A binder for this GCN5 family N-acetyltransferase from Actinomycetota has to meet two kinds of chemistry at once. One part of the site is helical and studded with charges of both signs, while another presents aromatic and aliphatic side chains on strands and loops. A nanobody must cover the nonpolar surface without leaving the nearby charges buried and unpaired. All structures and binding effects described here are computed estimates, and none has been tested by experiment.

The target sequence is: MFDSAVAWLTAQGRTGQWGSEPFSTDPARVARVEEWAAAGGMRIAEVDGEPAGCLVVGPAMPYVTPAPEPEVYVRVLVVDRRFPGRGIGAALLERARAEAAEQGISLVRVDCYAGDDGRLVKYYESQGFTRTEPFTVGEWPGQLLEMRL

The starting nanobody is: QVQLVESGGGSVQAGGSLRLSCAASGSISSFFLVGWFRQAPGKEREGVAALVTSTRKTYYANSVKGRFTVSLDNAKNTVYLQMNSLKPEDTALYYCAALLFPGTYIPSGSEMDYWGQGTQVTVSA

Modelled complex:
């Protein structure tokens, strides 16, 4: 189960624009996925028994302002491009909200890339998040967002 | 603005060795990960090797495992790719790339934050 979820995650980001691609293991993606798995808090959404999305919650990223209270921090949200329009991202974020509620936690935060005309920022806003502060890491523009329960 | 500069490419006969270097304008230890990628003519860019800077853990594509070694020298602020037992199919433009953080994103964004210009490796039969 863990190996199959890791294999599916390492295949993400190769984009489905070309239909099919040769199976290969991208070292950088494997390293990233192993960091997510090692951190714990990985949640897998499935469609018909196939992995379709992944949520990882855990400690906030070191480059964002520490929260003044307990939080659930969304470290990873990945949705398989084979399942567009299925609401998998929304379901995974609802899972994060539910986990916060179960722990008596009022704060859920996420950060994302702020470029591309704020497309990811707008996505999270559509899911009930409110932007809080922009930031940069080197030249990487980021936006921190939060949801209050 | 972070810049990555590769060096050490060249021509070598099959069975030979080359060592590529990747120098950064900023501190390499501030990245989560540094990776090596390559692109042969008419083919898609593929990952070759990666190193997590804090733990020094390394990862390799199956096609190069056992022949290539990635390493980090913090004192020289440089990541190396030692390429041994080179084969003609290793001929490609080799890129250094860096990722600042493991990241949080919806899939379809860039996988690496910074890319070098590339250095050519040519392996003759």
């Amino acid at each position: 189960m863990f190996d199959s979820a890791v294999a599916w995650l390492t295949a993400q980001g190769r984009t489905g624009q070309w239909g099919s691609e040769p199976f290969s293991t991208d070292p950088a993606r494997v390293a990233r996925v192993e960091e997510w798995a090692a951190a714990g808090g990985m949640r897998i959404a499935e469609v018909d028994g196939e992995p379709a999305g992944c949520l990882v919650v855990g400690p906030a990223m070191p480059y964002v302002t520490p929260a003044p209270e307990p939080e659930v921090y969304v470290r990873v949200l990945v949705v398989d491009r084979r399942f567009p329009g299925r609401g998998i991202g929304a379901a995974l974020l609802e899972r994060a909200r539910a986990e916060a509620a179960e722990q008596g936690i009022s704060l859920v935060r996420v950060d994302c890339y702020a470029g591309d005309d704020g497309r990811l920022v707008k996505y999270y806003e559509s899911q009930g998040f409110t932007r809080t502060e922009p930031f940069t890491v080197g030249e990487w523009p980021g936006q921190l967002l939060e949801m209050r329960l | 603005q972070v810049q990555l500069v590769e060096s050490g490419g060249g021509s070598v006969q099959a069975g030979g060795s080359l060592r590529l270097s990747c120098a950064a304008s900023g501190s390499i230890s501030s990245f989560f990960l540094v990776g090596w990628f390559r692109q042969a003519p008419g083919k898609e860019r593929e990952g070759v090797a990666a190193l997590v800077t804090s733990t020094r853990k390394t990862y390799y594509a199956n096609s190069v495992k056992g022949r290539f070694t990635v390493s980090l020298d913090n004192a020289k602020n440089t990541v190396y790719l030692q390429m041994n037992s080179l084969k003609p199919e290793d001929t490609a433009l080799y890129y250094c790339a860096a990722l600042l953080f493991p990241g949080t994103y919806i899939p379809s964004g860039s996988e690496m934050d910074y890319w070098g210009q590339g250095t050519q490796v040519t392996v003759s039969a």

In the starting model, the binder's F32 and L33 in CDR1 and A50 and Y59 in CDR2 lie against the target helix spanning P27 to E35. Binder K57 and E111 form salt bridges with target E34 and R29, respectively. In CDR3, L100 rests on target V137, and F101 on target Y63 and V137. Each trial mutates the parent sequence, meaning the best design so far, and is judged against it. Mutations always refer to the binder.

Trial 1 makes F101H/I106Y in CDR3, and the variant is predicted to bind better. Where phenylalanine lay against target Y63 and V137, histidine meets target W140 and hydrogen bonds to the backbone of target D111, which a phenyl ring cannot do. Position 106 had no consistent partner, but its tyrosine reaches target L120. The nanobody also shifts, losing the salt bridge from its K57 to target E34. Either mutation could account for the gain, and both enter the parent sequence.

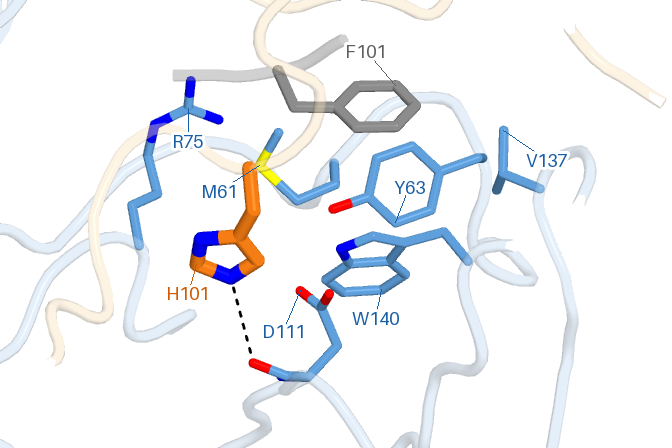
F101H is shown with the old side chain in gray, the new one in orange and target residues, including Y63, D111, V137 and W140, in blue. In every panel, a dashed line is a polar contact in that particular model; a bond that most other predictions lack is treated as absent in the text.

Trial 2, S108D in CDR3, is disfavored by the calculation. Neither serine nor aspartate keeps a contact with the target, yet the binder moves, and its V2 and V52 leave target G138 and E35. The added charge may act indirectly through the shape of the loop, but no local contact explains the result. The parent sequence stays as it is.

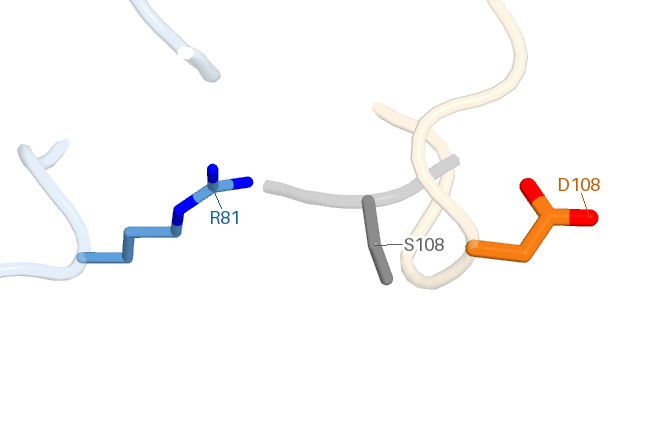
S108D is shown with target R81.

In trial 3, the CDR3 mutation G103L is predicted to bind worse. The glycine only grazes target W36 and the stretch from R75 to V78, and with leucine the binder can no longer be placed reliably. Glycine fits tight spaces and permits unusual backbone angles, so a plausible inference is that leucine is too bulky or too restrictive here. The glycine is retained.

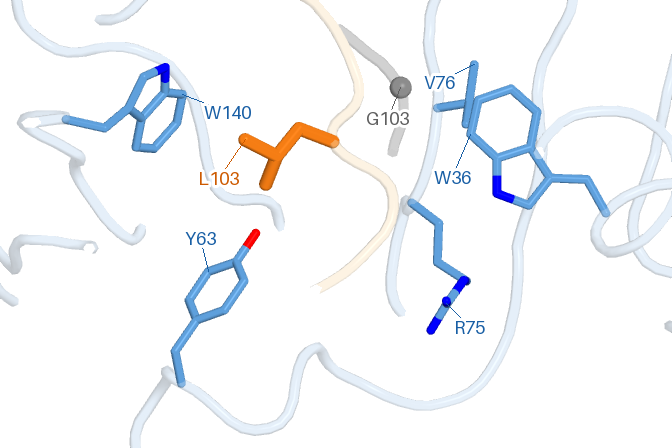
G103L is shown among target W36, Y63, R75, V76 and W140.

Trial 4 introduces L100V in CDR3, and the modelled interface improves. Valine touches the same target residues as leucine does in the parent sequence: Y63, V137 and W140. The differences appear elsewhere, as binder Q1 gains a backbone hydrogen bond to target E139 and binder F31 reaches target V137. A shorter side chain that is still hydrophobic may let neighboring parts of the nanobody settle closer. L100V is carried forward.

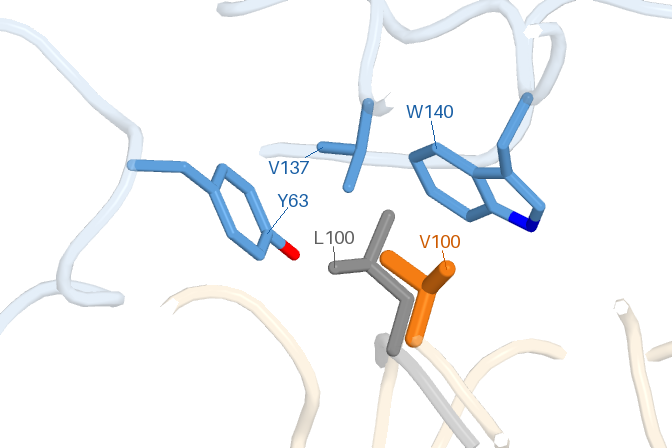
L100V is shown beside target Y63, V137 and W140.

With V100T/P107K in trial 5, the modelled interface deteriorates sharply. Threonine has nearly the shape of valine but swaps a methyl for a hydroxyl, and it keeps only a glancing contact with target V137. Further along CDR3, lysine gives up the proline's contact with target D116 and merely brushes target L77, V79 and R81 as the binder shifts. A polar group on a nonpolar patch and the loss of a rigid proline are both plausible costs, which this trial cannot separate. Neither mutation is kept.

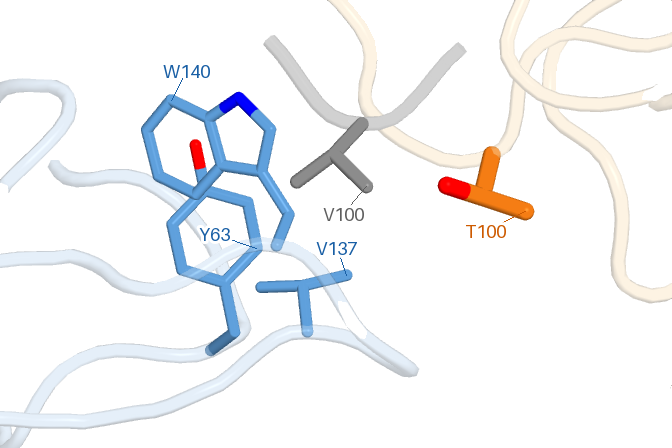
V100T is shown beside target Y63, V137 and W140.

Trial 6 combines S30E/P107K/D113W and is predicted to bind far worse. Position 30 in CDR1 stays at the fringe of the interface, and K107 again loses the contact with target D116. In CDR3, D113 both touched and hydrogen bonded to target W140, whereas the tryptophan lies on target A28 in a shifted pose. Losing that polar link may matter, though the blame cannot be assigned to one mutation. All three are discarded.

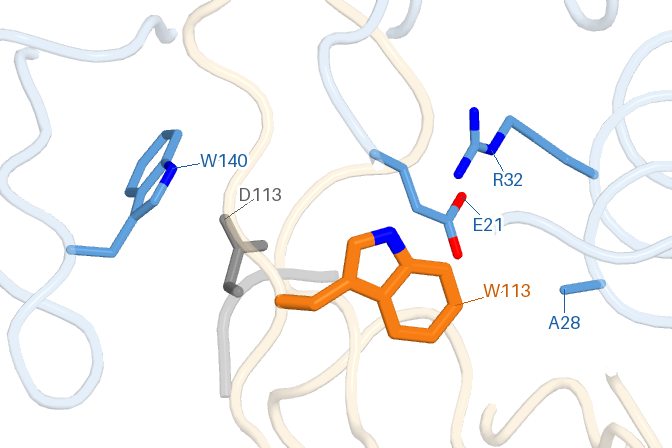
D113W is shown with target E21, A28, R32 and W140.

Trial 7 applies S108D to the parent sequence that now carries V100, and the calculation disfavors it. Position 108 still has no lasting target partner. Elsewhere, binder P102 gains a backbone hydrogen bond to target R32, but binder Q1 loses its bond to target E139 and binder Y105 leaves target L120. A residue outside the interface can apparently still affect it, and serine stays.

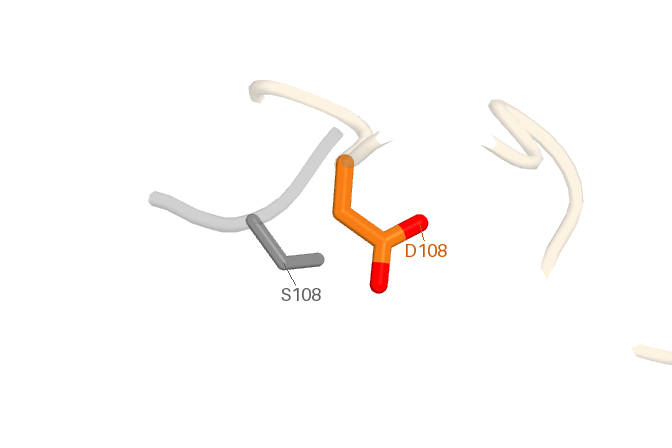
S108D is shown with no target residue near enough to be drawn.

The calculation on trial 8, V100Q/P102L, strongly disfavors the pair. Glutamine keeps target V137 but loses the aromatic Y63 and W140. The CDR3 proline lay against target M61 and V76, with its backbone hydrogen bonded to target W36; leucine instead leans on target R32, E35 and W36, and the binder moves. Greater polarity at 100, a looser backbone at 102, or both may unseat the loop. The parent sequence is unchanged.

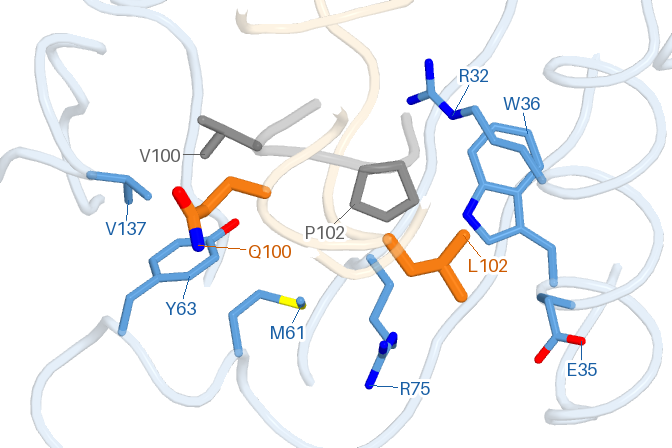
P102L and V100Q are shown with target residues including R32, W36, M61, Y63 and V137.

Trial 9 makes Y59L/E111L/D113N, which is predicted to bind far worse and is dropped. The variant has no dependable bound model, so only the old contacts can be read. Binder Y59 covered target P27, V30, A31 and E34, binder E111 paired with target R29, and binder D113 hydrogen bonded to target W140. Removing a broad ring and two carboxylates together probably weakens several attachment points.

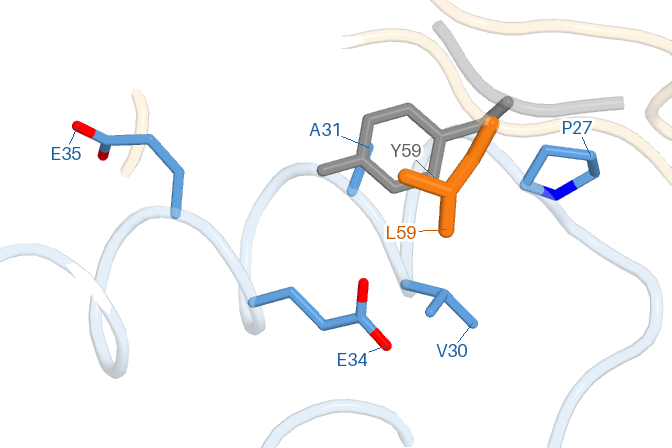
Y59L is shown against target P27, V30, A31, E34 and E35.

In trial 10, P107S is predicted to bind about as well as the parent sequence. Serine trades the contact with target D116 for faint ones with target V78, V79 and R81, while binder Y106 picks up target V79. Proline therefore seems dispensable, which suggests that its loss alone does not explain trials 5 and 6. With no gain, the mutation is not adopted.

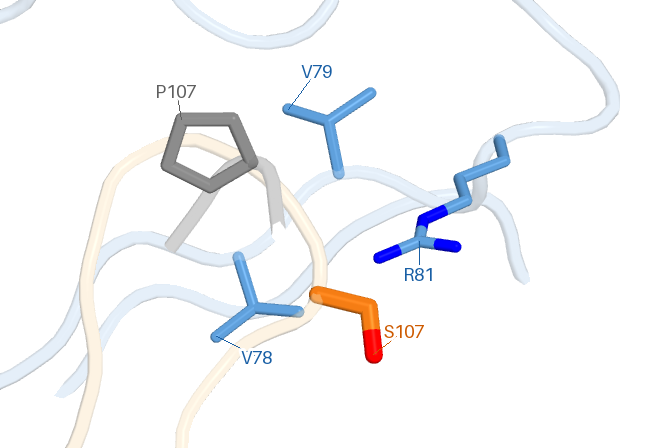
P107S is shown near target V78, V79 and R81, with the old binder laid onto the new pose.

Trial 11 brings H101M/P107N/E111N, and the modelled interface deteriorates greatly. No reliable placement emerges. The mutations remove the histidine that lay on target W140, the proline beside target D116 and the charge that paired with target R29. Since position 107 tolerates serine, the other two changes are the likelier causes, although asparagine there is untested alone. None is retained.

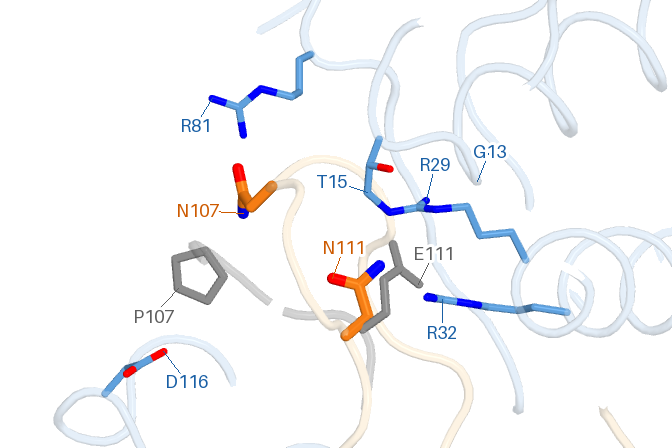
E111N and P107N are shown with target residues including R29, R32, R81 and D116, with the variant laid onto the earlier design's pose.

Trial 12, Y105M/P107S/S108D, is favored by the calculation. Tyrosine at 105 touched target L120, whereas methionine lies against target W18 and W36, and its flexible, sulfur-containing chain generally suits aromatic surfaces. Binder S107 only skims target D116, and binder D108 has no regular partner. The backbones of binder P102 and T104 also gain hydrogen bonds to target R32, although binder E44 comes near the like-charged target E21. The methionine offers a tempting explanation, but it is not tested alone, and S108D may behave differently beside its new neighbors. All three join the parent sequence.

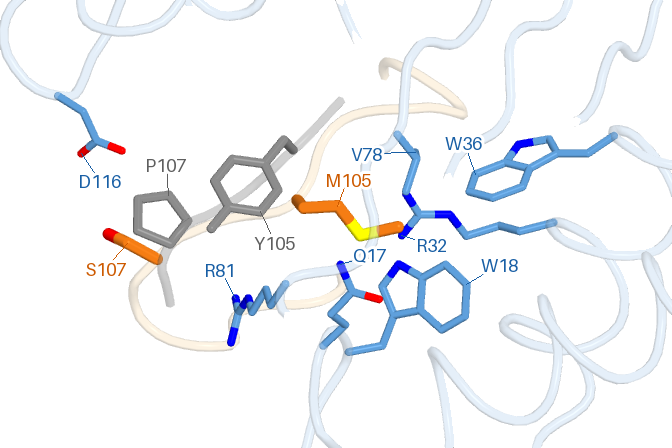
Y105M and P107S are shown with target residues including W18, R32, W36 and D116.

Trial 13 introduces G109K in CDR3, and the variant is predicted to bind worse. Glycine lightly touched target W18, and lysine makes only a slight contact with target R32, another positive residue. Binder M105 gains contacts with target L77, V79 and Y123, but binder T104 and V2 lose backbone hydrogen bonds to target R32 and E139. The added charge or the loss of flexibility may rearrange the loop, and glycine is kept.

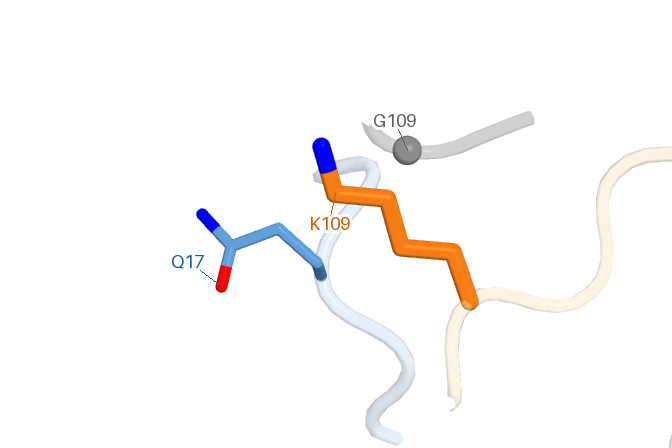
G109K is shown near target Q17, with the old binder laid onto the new pose.

In trial 14, S29I/L33K/V100G is strongly disfavored by the calculation. The variant cannot be positioned with confidence. In the parent sequence, S29 in CDR1 scarcely reaches target P62, while binder L33 rests on target A28 and binder V100 covers target Y63, V137 and W140. Glycine has no side chain to offer that patch, and lysine could bring a positive charge near the arginines of the target helix. Either may contribute, and the set is rejected.

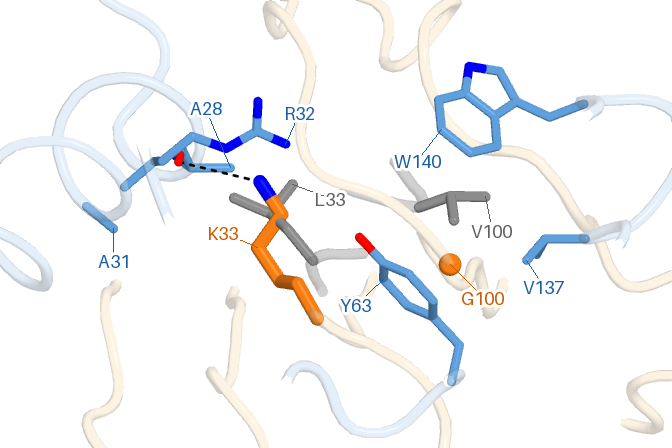
V100G and L33K are shown with target A28, A31, R32, Y63, V137 and W140.

Trial 15 pairs A50F/Y114H, and the result is predicted to bind far worse. Phenylalanine in CDR2 meets the same target P27 and A28 as alanine, despite its bulk. At the end of CDR3, tyrosine hydrogen bonded to the backbone of target V137, E139 and W140; histidine still lies against that segment but keeps only the bond to V137. The binder gains polar contacts with target E34 while its P102 and T104 leave target V76 and Y113. Crowding at 50 or shorter reach at 114 could be responsible, and neither mutation is kept.

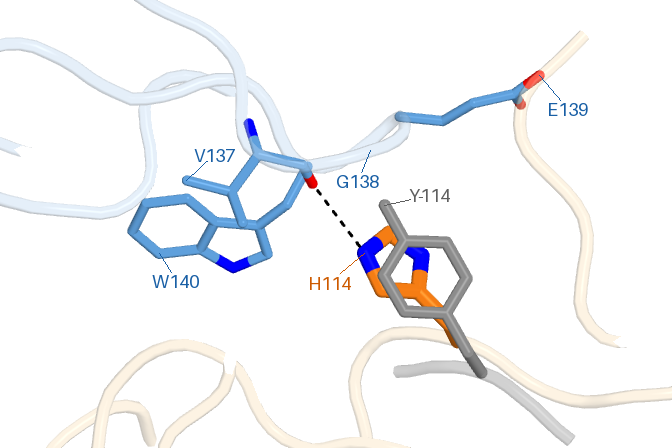
Y114H is shown beside target V137, G138, E139 and W140.

The best design overall is the one from trial 12, which carries L100V/F101H/Y105M/I106Y/P107S/S108D, all in CDR3. It is predicted to bind far better than the starting nanobody, and its interface is modelled with confidence.

Its sequence is: QVQLVESGGGSVQAGGSLRLSCAASGSISSFFLVGWFRQAPGKEREGVAALVTSTRKTYYANSVKGRFTVSLDNAKNTVYLQMNSLKPEDTALYYCAALVHPGTMYSDGSEMDYWGQGTQVTVSA

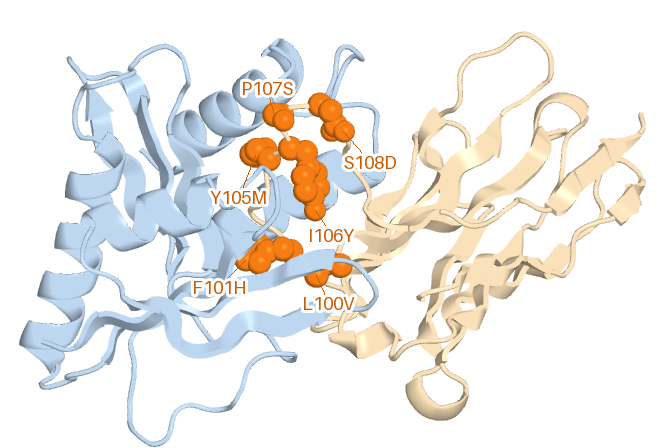
The whole final complex is shown with the target in pale blue, the binder in pale orange and the side chains that differ from the start as orange spheres.

Against this target, the predictions favor a CDR3 that covers the aromatic residues with well-fitted side chains. The clearest single preference is a compact hydrophobic residue at binder position 100, where valine outperforms leucine on target Y63, V137 and W140. The favored combinations also place histidine at 101 against target W140, methionine at 105 against target W18 and W36, and tyrosine at 106, which touches target Y113 and hydrogen bonds to target W140.

Around that core, the models favor keeping the polar links: the backbones of binder P102 and T104 to target R32, an acidic residue at binder 111 for target R29, and tyrosine at binder 114 for the target backbone from V137 to W140, with binder D113 alongside. The target helix is covered by the binder's aromatic F32 and Y59, aliphatic L33 and small A50.

The calculations disfavor leucine or lysine in place of the binder's glycines at 103 and 109, respectively, and aspartate at 108 on its own. They also disfavor combinations that make binder position 100 polar or remove its side chain, put lysine at 107, strip the charge from 111 or 113, or enlarge 50 while shortening 114, although the share of each mutation in those losses remains unresolved.